Student: Which surface of the target does this nanobody cover?

Tutor: The target is a ribosome-associated protein from Desulfobulbaceae, possibly just one domain of it. The nanobody lies along a strand near its N-terminus and reaches the following loop and the end of a nearby helix. All structures and outcomes here are computed predictions, untested by experiment.

Student: These are the sequences, each numbered sequentially rather than by an antibody scheme.

Target: MSDQNITISIRDEYIELYKLLKLANVAASGGEAKHMISEGMVRVNGEPETRKRRKTRVGETVQCNGVEIRVIAE

Starting nanobody: EVQVVESGGGLVQPGGSLRLSCAASGFPSGEPIDDMGWYRQAPGNQHERVAIISRGGGAKYPDSVKGRFTISRDNAKNTGYLQMNSLKSEDTAVYYCAAAVYLRYRIEYWGQGTQVTVSS

Predicted structure:
């Protein structure tokens, strides 16, 4: 069970993972977001992800620090 | 840290009323809340939006609750309300508040939910 649930409606084909974490206010900066990802703190669709620029698409779910982010279509 | 917290849920008899409250705080950059919405989910079902209100006060409802539910908001307090009248057993669900901001994309922050049980 997550402490915070967020949905983000995107119009583009994808959003890069580190940008998503910053946009959702999970990370205070892009650098912090990249650090979190490289440290293995982030899961995409339940699986650990370390690629900072992973293309995150509609239908995907990201988990980090008790926050769950669902990416949906605008 | 963004927080969205519901209150006001409980047990009520059919035909009764409840008023839910939603307190939202901690939004970055002082961006005002664009939309506030109420959703519900009964076990085994998908989320259903039961009300949404814009910053300007325009409200929308699905047919299942129209005429019985009223959403309102106090923009100065970042607080939303859902007045639920003429409650039916079918309204039994966990009710979630969501507060939306528009930063590049529309971002909805969801609360943890408050249980509403309508039972004789």
């Amino acid at each position: 069970m997550s402490d915070q649930n967020i949905t983000i409606s995107i119009r583009d084909e994808y959003i890069e993972l580190y940008k998503l974490l910053k946009l959702a206010n999970v990370a205070a900066s892009g650098g912090e977001a990249k650090h979190m990802i490289s440290e293995g703190m982030v899961r995409v669709n339940g699986e650990p992800e370390t690629r900072k620029r992973r293309k995150t698409r509609v239908g995907e779910t990201v988990q980090c620090n008790g926050v769950e982010i669902r990416v949906i279509a605008e | 840290e963004v927080q969205v917290v519901e209150s006001g849920g409980g047990l009520v008899q059919p035909g009764g009323s409840l008023r839910l409250s939603c307190a939202a705080s901690g939004f970055p950059s002082g961006e005002p809340i664009d939309d506030m919405g109420w959703y519900r989910q009964a076990p085994g079902n998908q989320h259903e939006r039961v009300a949404i209100i814009s910053r300007g006060g325009g409200a929308k409802y699905p047919d299942s609750v129209k005429g019985r539910f009223t959403i309102s908001r106090d923009n100065a307090k970042n607080t939303g309300y859902l007045q639920m009248n003429s409650l039916k057993s079918e309204d039994t669900a966990v009710y979630y508040c969501a507060a939306a901001v528009y930063l590049r994309y529309r971002i909805e922050y969801w609360g943890q939910g408050t249980q509403v049980t309508v039972s004789s």

Is glutamine in place of the binder's Glu31 likely to strengthen binding?

Tutor: Yes, a large gain is predicted, and this becomes the best design so far. Neither residue at this CDR1 position keeps a lasting contact with the target. Elsewhere, binder Tyr105 now rests against target Arg11, and binder Arg104 comes near that same positive residue. Removing a negative charge may help indirectly, but the contacts leave the size of the gain unexplained.

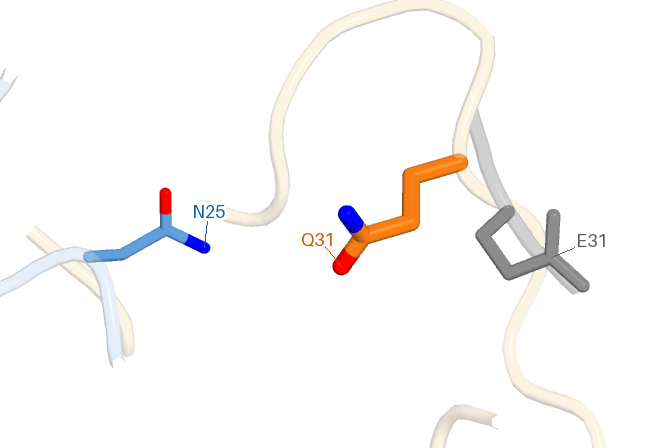
Glutamine (orange) in place of Glu31 (gray), with target Asn25 in blue. Each close-up shows one of several predicted models, with close polar atoms joined by dashes; some don't hold up in repeat predictions, and the text doesn't count them.

Student: Is the variant with phenylalanine in place of Tyr105 worth synthesizing for tighter binding?

Tutor: No, it is predicted to bind far worse. In CDR3, Tyr105 lies against target Ile8 through Asp12, Ile15 and Leu23, and hydrogen-bonds to Asp12. Phenylalanine lacks the hydroxyl and keeps only Ile10, Ile15 and Leu23. Binder Leu103 also loses target Leu23, and binder Arg104 loses its backbone hydrogen bond to target Arg11. The hydroxyl may help seat the whole loop.

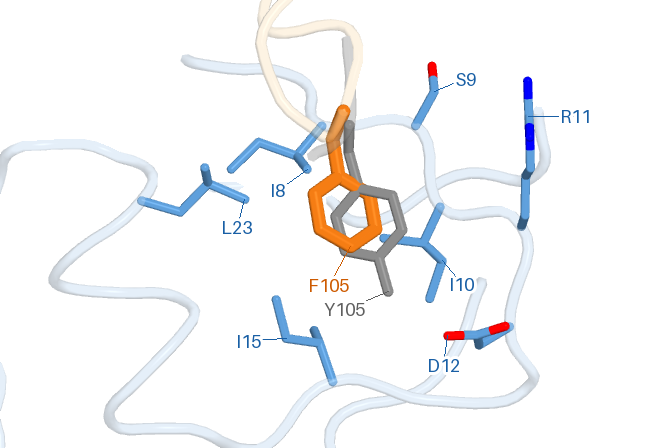
Phenylalanine in place of Tyr105, with target Ile8 through Asp12, Ile15 and Leu23.

Student: Which way does affinity move with glutamate in place of Pro28?

Tutor: Sharply downward, in the prediction. This CDR1 proline touches target Asn25, whereas glutamate finds no steady partner. Binder Arg104 and Tyr105 also lose their contacts with target Arg11. Proline's rigid ring may support the loop's shape, or the added charge may be unwelcome.

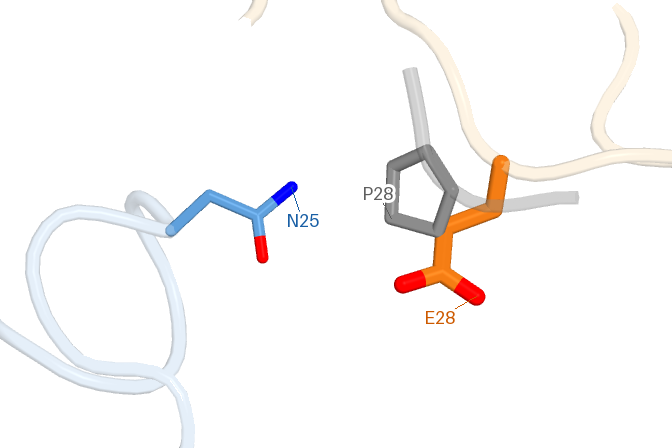
Glutamate in place of Pro28, with target Asn25.

Student: Weaker or stronger: the binder with lysine in place of Tyr105?

Tutor: Much weaker, as modelled. Lysine keeps target Leu23, hydrogen-bonds to the backbone of Ser9 and forms a salt bridge with Glu74, but gives up the target's isoleucines and Asp12. The pose shifts, bringing binder Leu103 to target Asn25 and binder Arg104 to target Lys22. The new polar contacts apparently cannot replace the ring's broad packing.

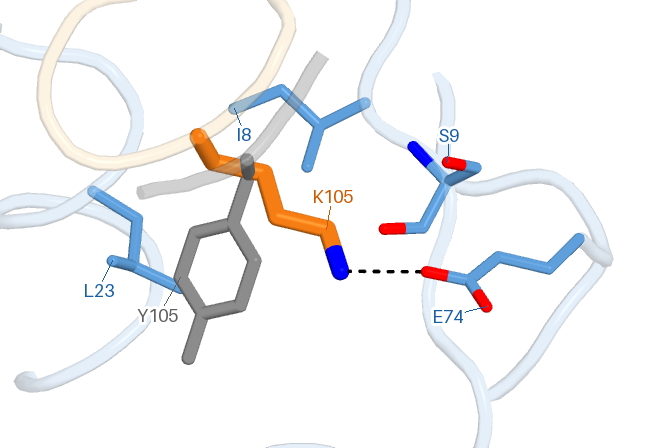
Lysine in place of Tyr105, with the old binder laid onto the new pose and target Ile8, Ser9, Leu23 and Glu74.

Student: Is valine in place of Tyr109 likely to strengthen binding?

Tutor: No, it is expected to weaken it greatly. This CDR3 tyrosine leans on target Ile6 and hydrogen-bonds to the backbone of target Ala24, linking strand and helix. Valine is probably too short to span them, though the variant cannot be placed reliably enough to read its contacts.

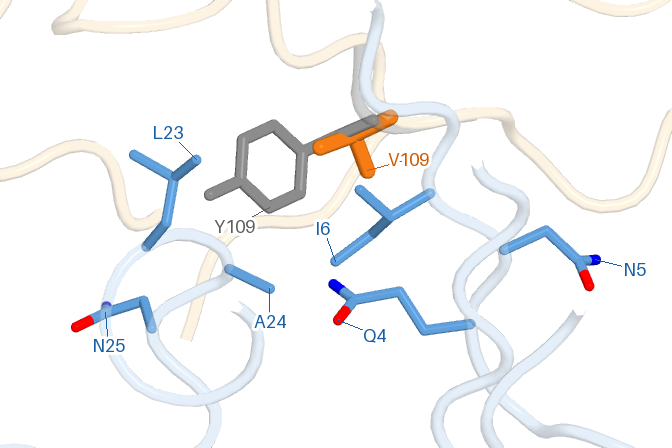
Valine in place of Tyr109, with target Gln4 through Ile6 and Leu23 through Asn25.

Student: Would leucine in place of Tyr102 be worth making?

Tutor: Likely so: predicted binding improves, and the substitution joins Gln31 in the best design so far. Neither side chain at this CDR3 position steadily touches the target. However, binder Glu108 gains a hydrogen bond to target Thr7, binder Tyr109 gains one to target Asn25, and binder Arg104 no longer crowds the like charge of target Arg11. Leucine may let the loop settle more favorably.

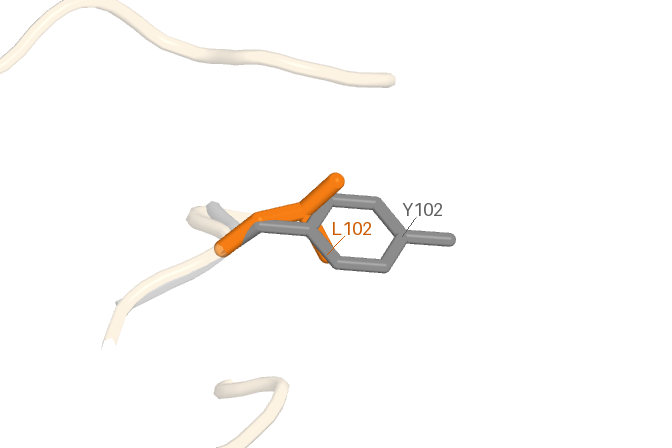
Leucine in place of Tyr102, with no target residue near enough to draw.

Student: Where does affinity go with valine in place of Ile107?

Tutor: Upward, by prediction, so Val107 is carried forward with Gln31 and Leu102. Both side chains nestle against target Ile8 and Leu23 from CDR3. Valine is one carbon smaller but still hydrophobic and beta-branched, which suits a strand. It may fit more easily, although the unchanged contacts do not show why.

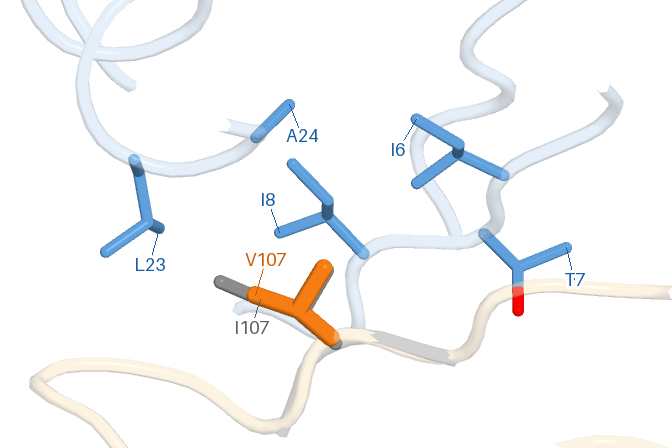
Valine in place of Ile107, with target Ile6, Thr7, Ile8, Leu23 and Ala24.

Student: On this updated design, is the binder weaker or stronger with lysine in place of Tyr105?

Tutor: It is computed to be far weaker. Tyrosine still covers target Ile8 through Asp12, Ile15 and Leu23, while the lysine variant has no trustworthy placement on the target. A flexible, charged chain seems poorly suited to this largely hydrophobic patch.

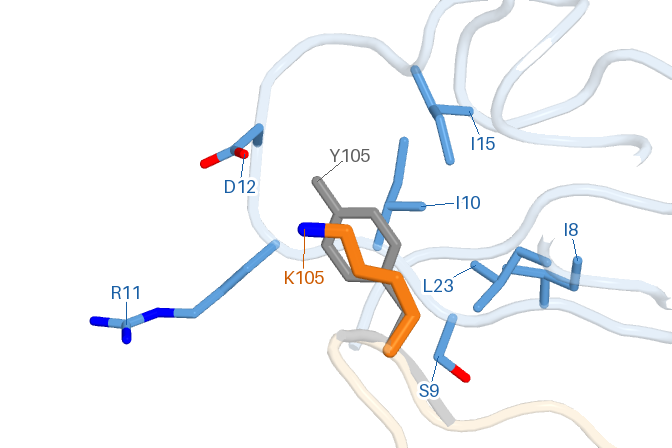
Lysine in place of Tyr105, with target Ile8 through Asp12, Ile15 and Leu23.

Student: Is isoleucine in place of Leu103 likely to tighten binding?

Tutor: No, the prediction is weaker binding. Either CDR3 residue touches target Leu23, so the contacts offer no explanation. Isoleucine branches closer to the backbone, which could alter the fit or the loop's shape.

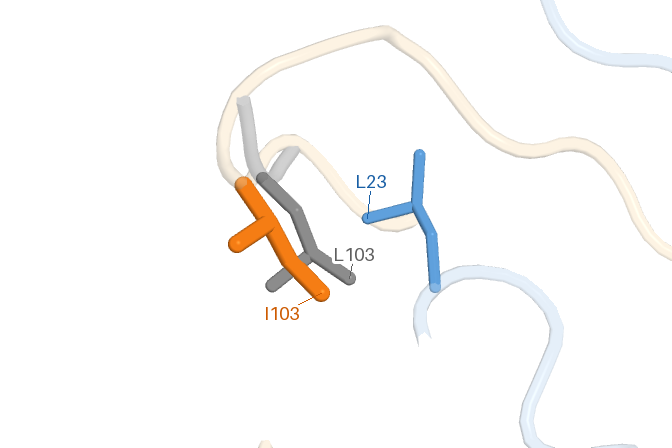
Isoleucine in place of Leu103, with target Leu23.

Student: If I want tighter binding, should I synthesize the variant with glycine in place of Arg106?

Tutor: No, its predicted binding is much worse. Arg106 in CDR3 pairs backbone to backbone with target Ser9. Glycine preserves that pairing and even adds a hydrogen bond there, but binder Tyr105 loses target Ile8 and Ser9, and binder Leu103 loses target Leu23. Glycine's flexibility plausibly loosens its neighbors.

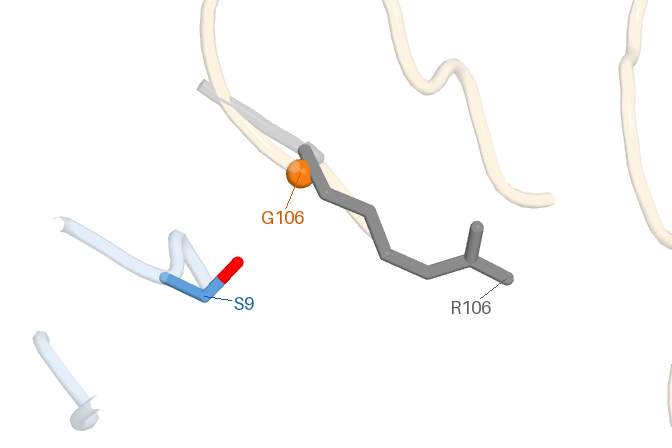
Glycine in place of Arg106, with target Ser9.

Student: In which direction does threonine in place of Ala59 move affinity?

Tutor: Predicted affinity stays about where it is, and alanine is retained. This CDR2 position has no lasting target contact with either residue, so the added hydroxyl presumably has nothing to engage.

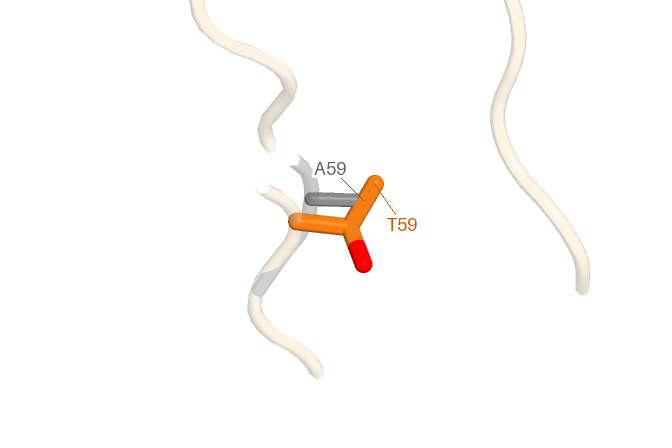
Threonine in place of Ala59, with no target residue near enough to draw.

Student: With Leu102 and Val107 present, is phenylalanine in place of Tyr105 weaker or stronger?

Tutor: Weaker, according to the prediction. This time the ring keeps all of tyrosine's packing partners, and only the hydrogen bond to target Asp12 disappears. That makes a cleaner case that the hydroxyl itself contributes.

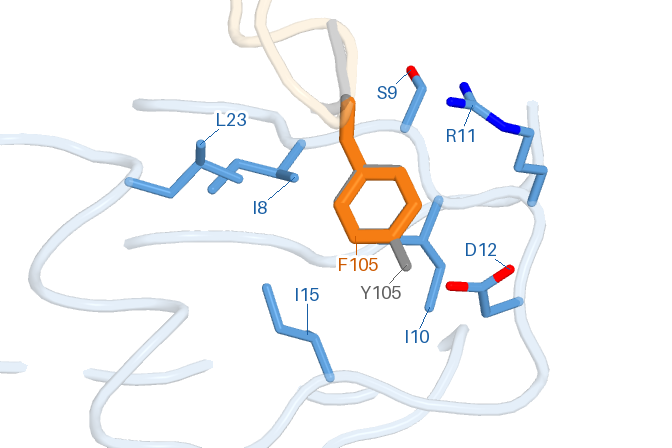
Phenylalanine in place of Tyr105, with target Ile8 through Asp12, Ile15 and Leu23.

Student: Is valine in place of Arg106 likely to improve binding?

Tutor: No, modelled binding weakens. The backbone hydrogen bond to target Ser9 survives, and valine generally favors strands. Strand preference alone therefore seems insufficient here.

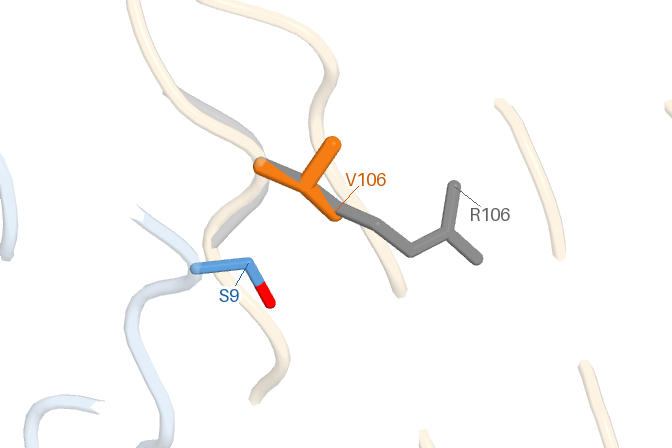
Valine in place of Arg106, with target Ser9.

Student: Is the variant with threonine in place of Arg106 worth making?

Tutor: No, it is expected to bind less well than the best design so far. Threonine also keeps the backbone pairing with target Ser9. It resembles valine in shape but carries a hydroxyl, so adding polarity does not appear to recover what arginine supplies.

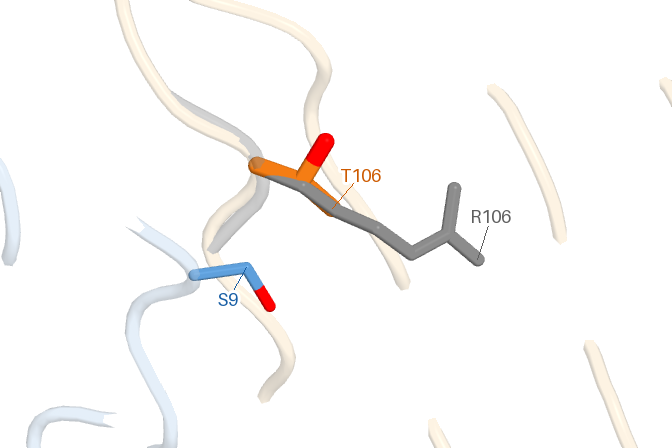
Threonine in place of Arg106, with target Ser9.

Student: How does affinity move with asparagine in place of Glu108?

Tutor: It holds roughly level in the prediction, and glutamate stays. Glu108 in CDR3 pairs with the backbone of target Thr7 and makes a further hydrogen bond to that residue. Asparagine keeps just the backbone pairing, suggesting that the extra bond and the negative charge matter little.

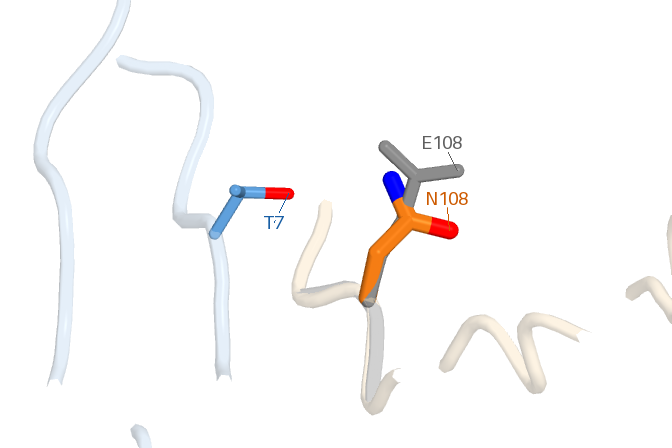
Asparagine in place of Glu108, with target Thr7.

Student: Weaker or stronger with glutamine in place of Arg106?

Tutor: Weaker, as computed. Glutamine is fairly long and polar, and it maintains the backbone bond to target Ser9. Arginine's charge or greater reach may matter, since every replacement tried lacks both, but the contacts do not settle it.

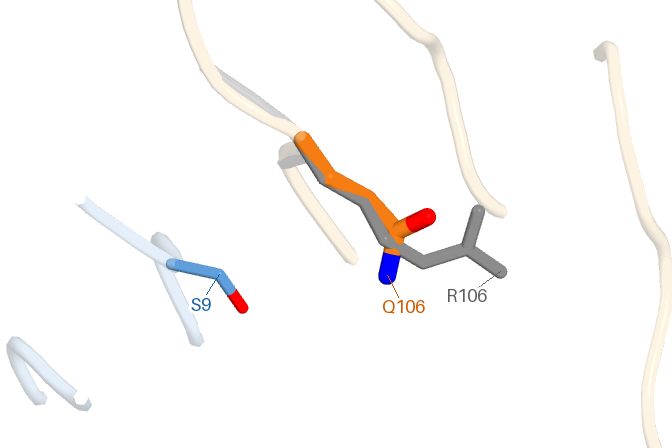
Glutamine in place of Arg106, with target Ser9.

Student: Is leucine in place of Tyr109 likely to strengthen binding?

Tutor: No, a large loss is predicted. Leucine still touches target Ile6 but cannot make tyrosine's hydrogen bond to the Ala24 backbone. The binder's framework residue Trp110 loses its packing against target Ile6 and its backbone hydrogen bond to target Gln4, while binder Val2 gains one to Gln4. As with valine here, hydrophobicity alone seems a poor substitute for a long ring tipped with a hydroxyl.

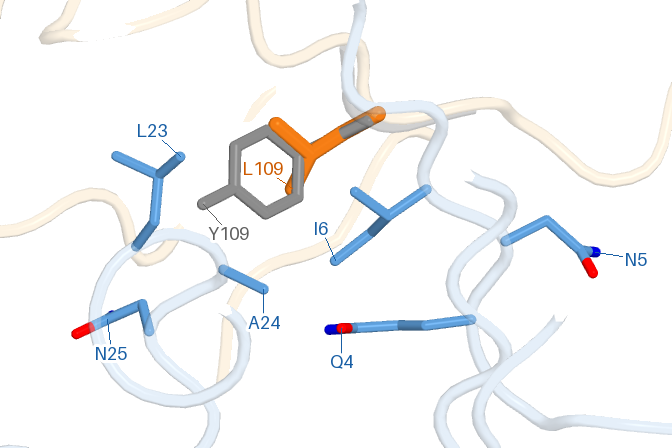
Leucine in place of Tyr109, with target Gln4 through Ile6 and Leu23 through Asn25.

Student: Which design comes out best overall?

Tutor: The one with glutamine in place of Glu31, leucine in place of Tyr102 and valine in place of Ile107. It is predicted to bind far better than the starting nanobody, with a confidently modelled interface.

Its sequence is: EVQVVESGGGLVQPGGSLRLSCAASGFPSGQPIDDMGWYRQAPGNQHERVAIISRGGGAKYPDSVKGRFTISRDNAKNTGYLQMNSLKSEDTAVYYCAAAVLLRYRVEYWGQGTQVTVSS

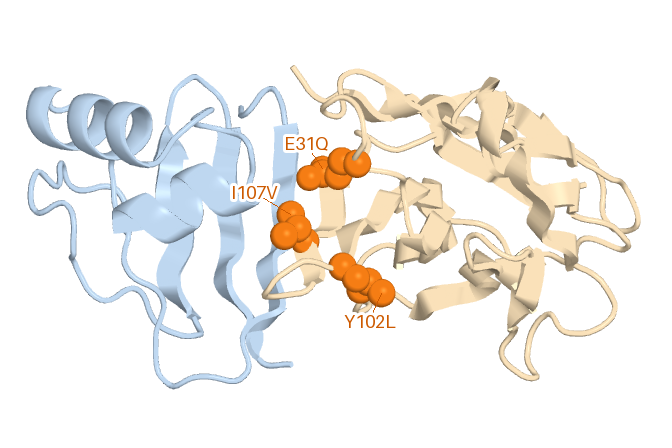
The whole final complex, with the target pale blue, the binder pale orange and the side chains that differ from the start as orange spheres.

Student: So what does this target want from a binder?

Tutor: The predictions favor a strand laid alongside the target's own, with the backbones of binder Arg106, Glu108 and Trp110 pairing with target Ser9, Thr7 and Asn5. Tyrosines appear to anchor it: binder Tyr105 covers the hydrophobic patch around target Ile10, Ile15 and Leu23 while bonding to Asp12, and binder Tyr109 bridges target Ile6 and Ala24. Between them, a compact valine at binder position 107 is favored against target Ile8 and Leu23.

They also favor keeping the binder's Pro28, Leu103 and Arg106, even though that arginine's only steady contact is through its backbone. Avoid phenylalanine or lysine at 105, aliphatic residues at 109, glutamate at 28 and especially glycine at 106. Threonine at 59 and asparagine at 108 look neutral. Positions without steady target contact deserve attention too, since glutamine at 31 and leucine at 102 each improve predicted binding.